# Substitutions in a nanobody directed at a HicA-family toxin

The starting design was a 124-residue nanobody (VHH), modelled with both its CDR loops and part of its framework against an addiction module toxin of the HicA family.

Target sequence: MSIVPMVKPKELIKVLLKAGFKIIRQTGSHVRLERQFDRSIRVTVPIHNNDLPRRLLMDILKQAGLTVEKLKELL

Starting design: EVQLVESGGGVVQPGRSLRLSCAASGFTSKDDNIHWVRQAPGKGLEWIGNIGSKGSTIYNPSLKSLVTISRDDSTNTLYLQMNSLRAEDTAIYYCAKIVLRFEDWEDYTYKIYWGKGTLVTVSS

Predicted complex (target, then binder):
Amino acid sequence: MSIVPMVKPKELIKVLLKAGFKIIRQTGSHVRLERQFDRSIRVTVPIHNNDLPRRLLMDILKQAGLTVEKLKELL
Amino acid sequence: EVQLVESGGGVVQPGRSLRLSCAASGFTSKDDNIHWVRQAPGKGLEWIGNIGSKGSTIYNPSLKSLVTISRDDSTNTLYLQMNSLRAEDTAIYYCAKIVLRFEDWEDYTYKIYWGKGTLVTVSS
């Protein structure tokens, strides 16, 4: 069974940086990242203290081109 | 010092396959993430994919069916297998490593190490 881990926004941002994204801009409630080598691949992560809702986490992973396996490796 | 050296480029006919190599040295890291990137003439960089230290791979969705990234830890070498090559695959192909120091999303640094690149020309 493939279990999607519970992930906080700060943890996901760190994973994205490890996967080759960079932070382009932070507003008060969101961080925007782009893939270093392909600016057409972009994601936005909301900043709050709670775990990301599972659907939002999966949407961000899909937009970033990440798998759950890669997420678990980079955590 | 970190060094990345690509090889295996050359002239190849459309429809053929080619395997590129990236010889890596000067680092051992649990966060070792190596990317393959290409740049076609007159175009920007296009990300092909990445392989992590534990062997997980991710690919640019537009290229996923055409490429495979692998690594041989005994020789510290990464490979890019490309199949069914087309004229639009003509490019300089690079491997690149990102080294991240992360304290906080407001306090981090990274350094990118690039290989010299290897030219692939797909021409009949």

Residues are numbered sequentially along each chain, not by an antibody scheme. Target Phe37, on a loop, sat among binder His35, Val37, Trp47, Ala96, Ile98, Ile112 and Trp114. CDR2 lay against the target helix bearing Lys70 and Glu73, while CDR3 covered target Leu17, on another helix, and strand residues Lys22 and Ile23.

All structures, and every verdict on binding, were computed rather than measured. Each round modified the best design so far, called the incumbent, and was compared with it.

## Round 1

S56W + I112Q left the nanobody about as likely to bind, by the model, and was not kept. Binder Trp56 traded serine's hydrogen bonds to target Lys70 and Glu73 for packing against target Lys18, Ala19, Lys70 and Leu74. Binder Gln112 still touched target Phe37 and hydrogen-bonded to Gln36 beside it. Gains and losses may have balanced.

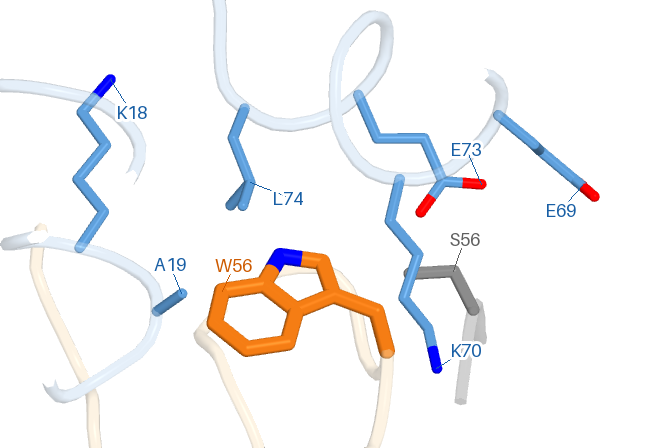
S56W with target Lys18, Ala19, Glu69, Lys70, Glu73 and Leu74, showing the old side chain in gray, the new in orange and the target residues in blue. These views use one predicted model apiece and draw its polar contacts as dashes; only those that persist from model to model count as bonds in the text.

## Round 2

N33V + G55D + I112N made binding less likely in the model. Binder Asn112 hydrogen-bonded to target Gln36 but, unlike the longer glutamine, did not reach target Phe37. Neither Val33 nor Asp55 of the binder made a lasting contact. Reduced cover of the aromatic ring was a plausible cause, though not an isolated one.

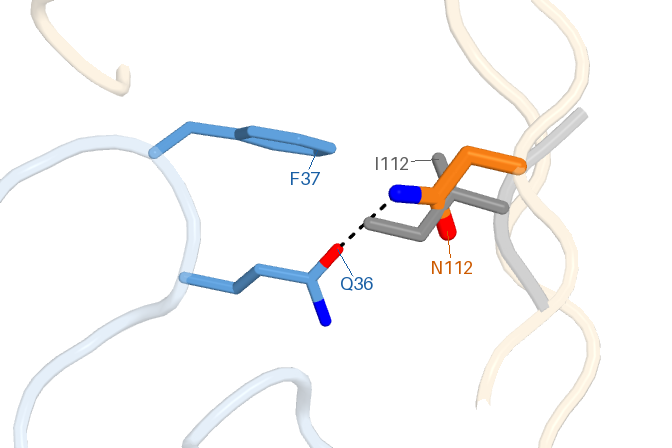
I112N beside target Gln36 and Phe37.

## Round 3

With Y108D + I112P, the model judged binding far less likely. Binder Tyr108 had rested on target Leu17 and Ile23, and binder Ile112 on target Gln36 and Phe37. The variant could not be placed reliably, so its contacts were unknown. A carboxylate might suit that nonpolar patch poorly, and proline might distort CDR3.

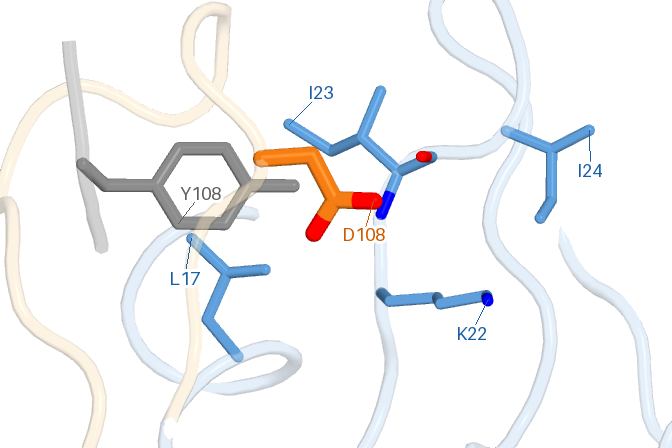
Y108D, laid onto the earlier design's pose, with target Leu17, Lys22, Ile23 and Ile24.

## Round 4

K54Y + G55S + S56D gave a variant predicted to be far less likely to bind. No dependable pose emerged. In the incumbent, binder Lys54 and Ser56 both met target Glu73, whereas binder Gly55 had no regular partner. Removing a positive charge and adding a negative one near target Glu69 and Glu73 could have caused repulsion.

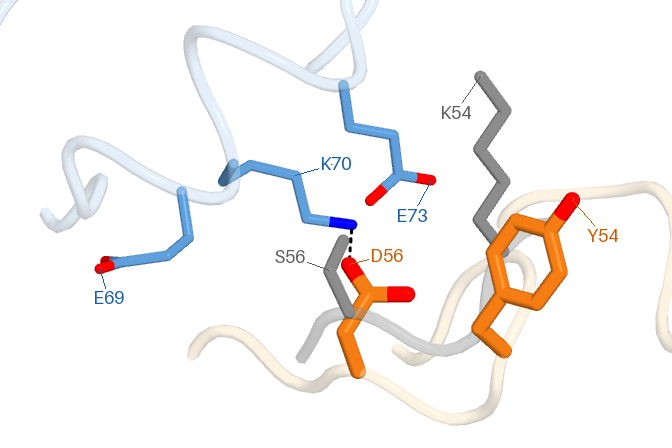
S56D and K54Y with target Glu69, Lys70 and Glu73.

## Round 5

After S56H + I112V, the modelled likelihood of binding was essentially unchanged, and the starting design remained the incumbent. Binder His56 leaned on target Glu73 without serine's hydrogen bonds. Binder Val112 lost target Gln36 but retained target Phe37, consistent with the ring being the more important partner.

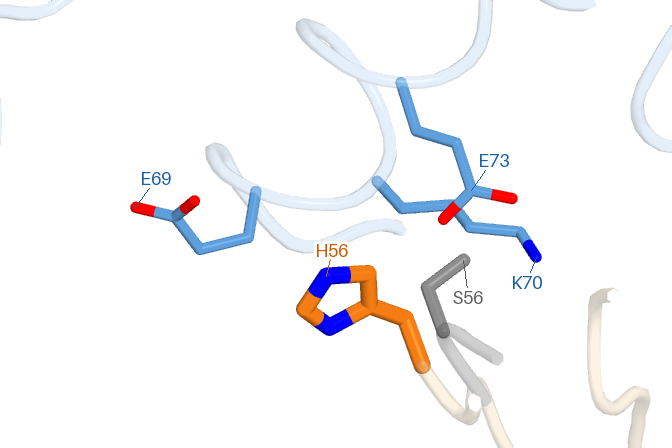
S56H near target Glu69, Lys70 and Glu73.

## Round 6

Y108R + Y110R was more likely to bind, by the model, and became the incumbent. Binder Arg110 kept tyrosine's packing against target Lys22 and added hydrogen bonds to target Gln36 and the Phe21 backbone, as its long chain and multiple donors allow. Binder Arg108 lost the contacts with target Leu17 and Ile23. The contacts pointed to position 110, although the two substitutions were not separated.

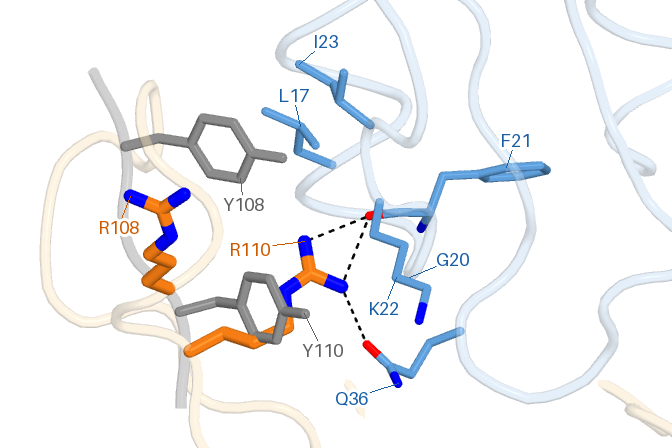
Y110R and Y108R with target Leu17, Gly20, Phe21, Lys22, Ile23 and Gln36.

## Round 7

S56T + F102I + R108Y raised the predicted likelihood of binding, and all three were carried forward alongside Arg110. Binder Thr56 kept a hydrogen bond to target Glu73, lost that to Lys70, and packed against target Glu69 and Lys70. Binder Ile102 met target Leu17 and Lys18, where the incumbent's phenylalanine had made no persistent contact. The restored Tyr108 regained target Leu17 and Ile23, including the bond to the latter's backbone. Added packing at any of these sites could have contributed.

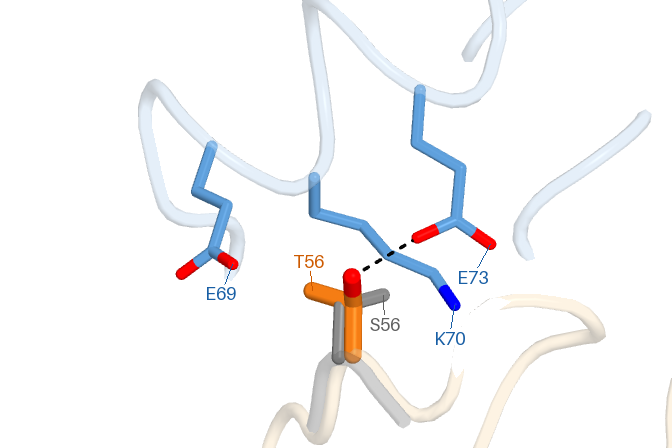
S56T beside target Glu69, Lys70 and Glu73.

## Round 8

The model rated H35V + T56G far less likely to bind. Lacking a side chain, binder Gly56 lost the hydrogen bond to target Glu73 and only grazed target Lys70; it may also have loosened CDR2. Binder Val35 still touched target Phe37, but could have altered the shape of the pocket around it.

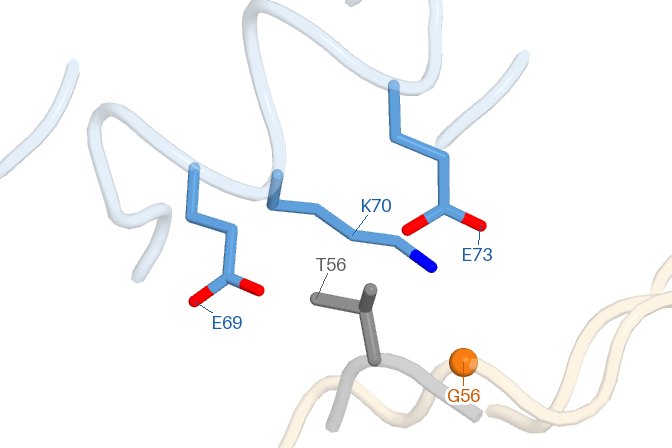
T56G with target Glu69, Lys70 and Glu73.

## Round 9

S53D + L100Y + I102V sharply lowered the modelled likelihood of binding. Binder Tyr100 and Val102 kept target Leu17 but lost Lys18, and the tyrosine hydrogen-bonded to the backbone of target Phe21. Binder Asp53 merely brushed target Lys18. The pose shifted, separating binder His35 from target Phe37 and binder Trp47 from target Asp38, perhaps to accommodate the bulkier tyrosine.

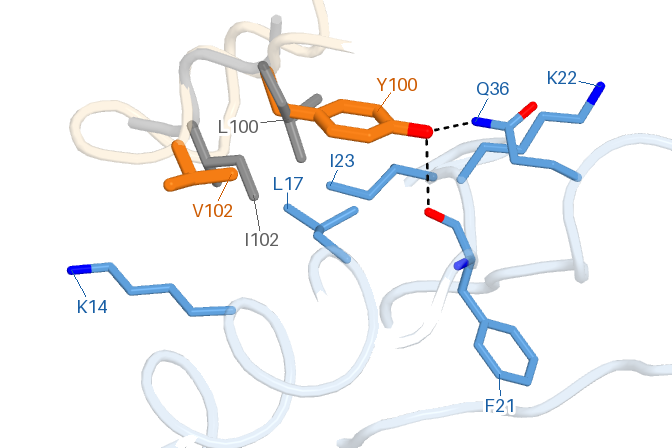
L100Y and I102V, with the old binder laid onto the new pose, near target Lys14, Leu17, Phe21, Lys22, Ile23 and Gln36.

## Round 10

I51T + S53D + Y59T made no appreciable difference to how likely binding was in the model, and the incumbent stood. All three positions had been marginal to the interface. Binder Asp53 now lay near the like-charged target Glu73 without evident cost, suggesting that it did not by itself explain round 9.

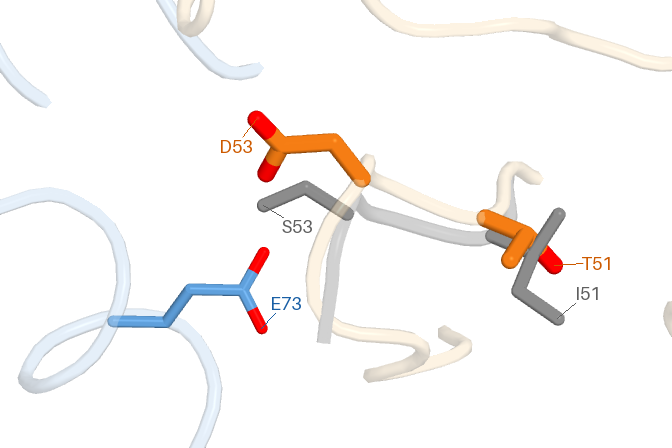
S53D and I51T with target Glu73.

## Round 11

Binding was predicted to be far less likely with G52R + R110Y. Binder Tyr110 rested against target Gln36, losing arginine's hydrogen bond to it and the packing against target Lys22. Binder Arg52 reached target Leu74 and the Lys18 backbone, while binder Asn50 and Thr56 lost contacts with target Lys70. Either the reversion or crowding at the former glycine could have been responsible.

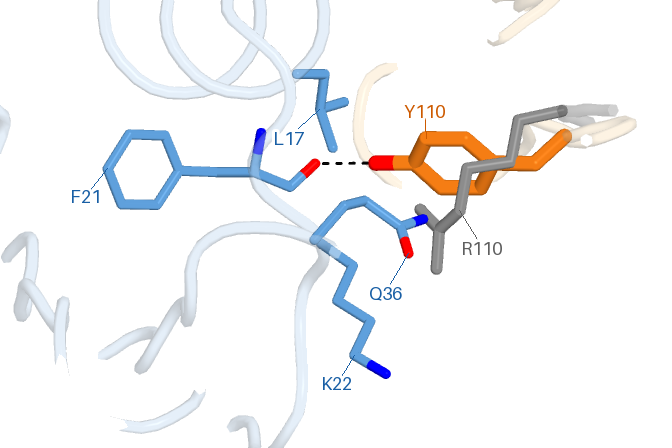
R110Y near target Leu17, Phe21, Lys22 and Gln36.

## Round 12

H35S + T56H + Y108M left the design far less likely to bind, by the model. Binder Met108 retained target Leu17 but not Ile23, binder His56 still hydrogen-bonded to target Glu73, and binder Ser35 still touched target Phe37. These contacts did not readily explain so large a fall. As in round 8, however, binder His35 had been replaced by something smaller.

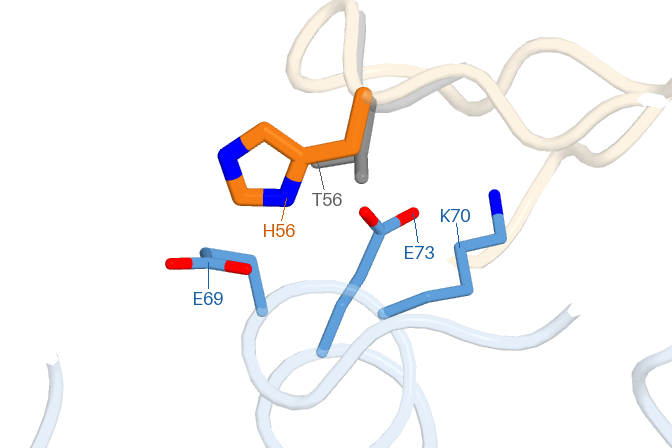
T56H beside target Glu69, Lys70 and Glu73.

## Round 13

A96L + W105N + R110Q reduced the computed likelihood of binding. Binder Asn105 gave up tryptophan's packing against target Lys10, Ile13, Ile23 and Val31. Binder Gln110 kept the bond to target Gln36 but lost target Lys22. Binder Leu96 touched target Phe37, as alanine had, while binder His35 no longer did, possibly because the pocket was overfilled.

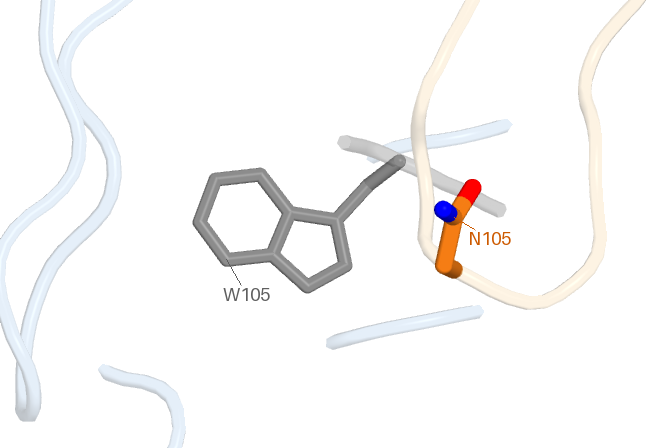
W105N, with the old binder laid onto the new pose and no target residue near enough to be drawn.

## Round 14

I58R + Y108K + R110E was far less likely to bind according to the model, which found no trustworthy placement for it. Binder Ile58 had packed against target Leu66 and Lys70, so arginine there might have met a like charge. The variant also removed the tyrosine covering target Leu17 and reversed the charge facing target Lys22 and Gln36. These effects could not be disentangled.

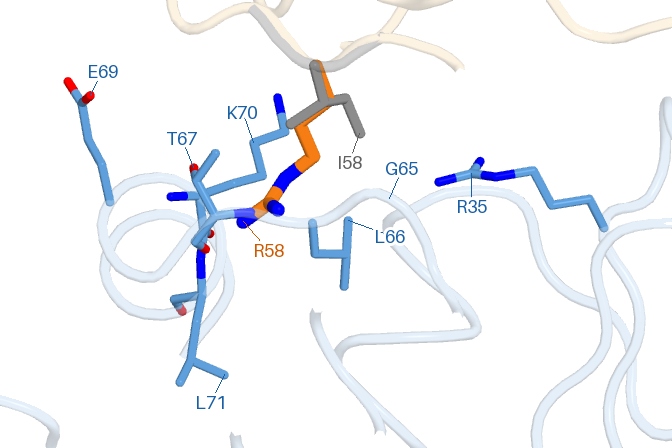
I58R, laid onto the earlier design's pose, with target Arg35, Gly65, Leu66, Thr67, Glu69, Lys70 and Leu71.

## Round 15

The model found I58V + I98L + Y108A about as likely to bind as the incumbent, which was retained. Binder Val58 preserved the packing against target Leu66 and Lys70. Binder Leu98 kept target Gly20 but lost Gln36 and Phe37, and binder Ala108 scarcely reached target Leu17. The tyrosine therefore appeared dispensable in this setting.

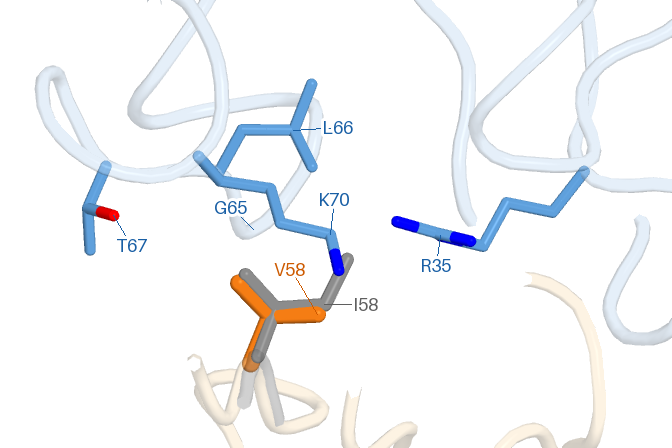
I58V with target Arg35, Gly65, Leu66, Thr67 and Lys70.

## Round 16

With W105Q + Y108M, the predicted likelihood of binding held roughly level, and neither substitution was kept. Binder Gln105 lost all of tryptophan's packing, and binder Met108 touched only target Leu17. This tolerance suggested that the declines in rounds 12 and 13 owed more to substitutions at other positions.

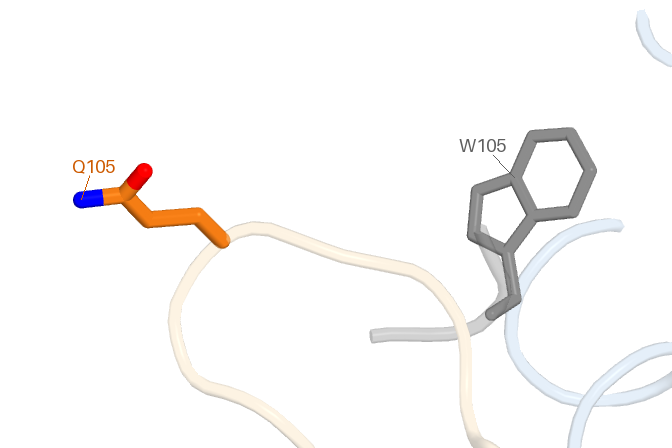
W105Q, with the old binder laid onto the new pose and no target residue within drawing range.

## Round 17

N33S + I58L + E103K made the design more likely to bind, by the model, and was adopted. Binder Leu58 kept target Leu66 and Lys70 and added target Ala19, perhaps because its branching suited that nonpolar surface. Binder Ser33 lost asparagine's hydrogen bond to the backbone of target Lys18, and position 103 made no sustained contact before or after. Binder Asn50 switched its hydrogen bond from target Lys70 to the Ala19 backbone, and binder Asp31 met target Lys18. No single substitution could be credited.

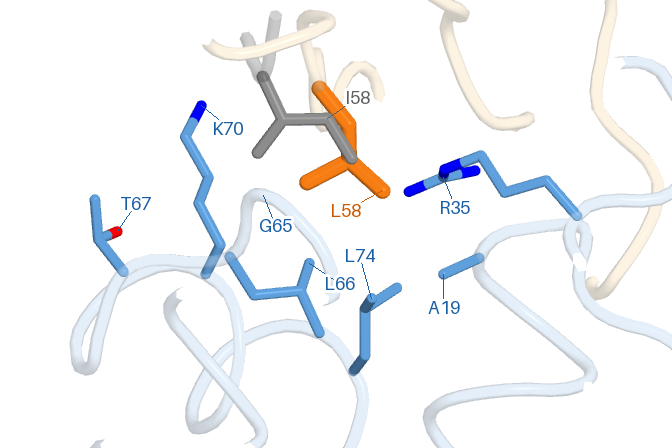
I58L among target Ala19, Arg35, Gly65, Leu66, Thr67, Lys70 and Leu74.

## The final design

The round 17 variant was the best overall and, by the model, far more likely to bind than the start. It carried N33S + S56T + I58L + F102I + E103K + Y110R, and its interface was predicted with confidence.

Final sequence: EVQLVESGGGVVQPGRSLRLSCAASGFTSKDDSIHWVRQAPGKGLEWIGNIGSKGTTLYNPSLKSLVTISRDDSTNTLYLQMNSLRAEDTAIYYCAKIVLRIKDWEDYTRKIYWGKGTLVTVSS

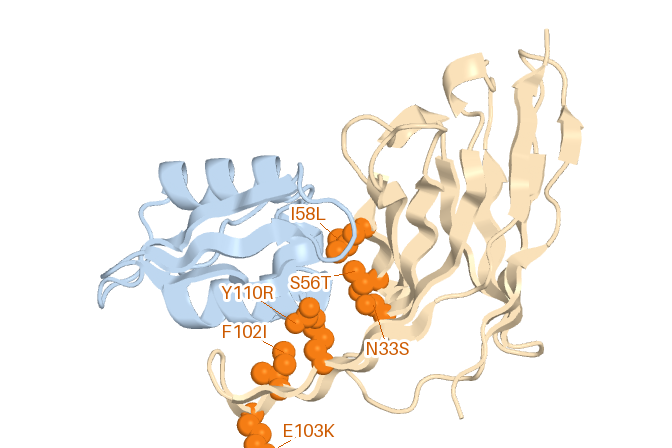
The whole final complex, with the target in pale blue, the binder in pale orange and side chains that differ from the start as orange spheres.

## What the predictions favored

Because substitutions always came in groups, preferences at single positions remain inferences. The predictions favored a largely nonpolar and aromatic pocket around target Phe37, formed by binder His35, Val37, Trp47, Ala96, Ile98, Ile112 and Trp114. Histidine at 35 and a small residue at 96 appeared worth keeping, while 112 tolerated side chains that still reached the ring.

In the binder's CDR3, they favored aliphatic Leu100 and Ile102 over target Leu17 and Lys18, and Arg110 lying along target Lys22 within hydrogen-bonding reach of target Gln36 or the Phe21 backbone. Binder Trp105 and Tyr108 made broad contacts yet could be replaced without clear loss. In CDR2, the preference was for a branched nonpolar residue at 58, against target Leu66 and Lys70, and threonine at 56, bonded to target Glu73, although larger residues were sometimes tolerated there.

The changes to avoid, judged by the disfavored variants that contained them, were smaller residues at binder position 35, added bulk at 52, 96 or 100, glycine or aspartate at 56, arginine at 58, loss of arginine at 110, and asparagine or proline at 112.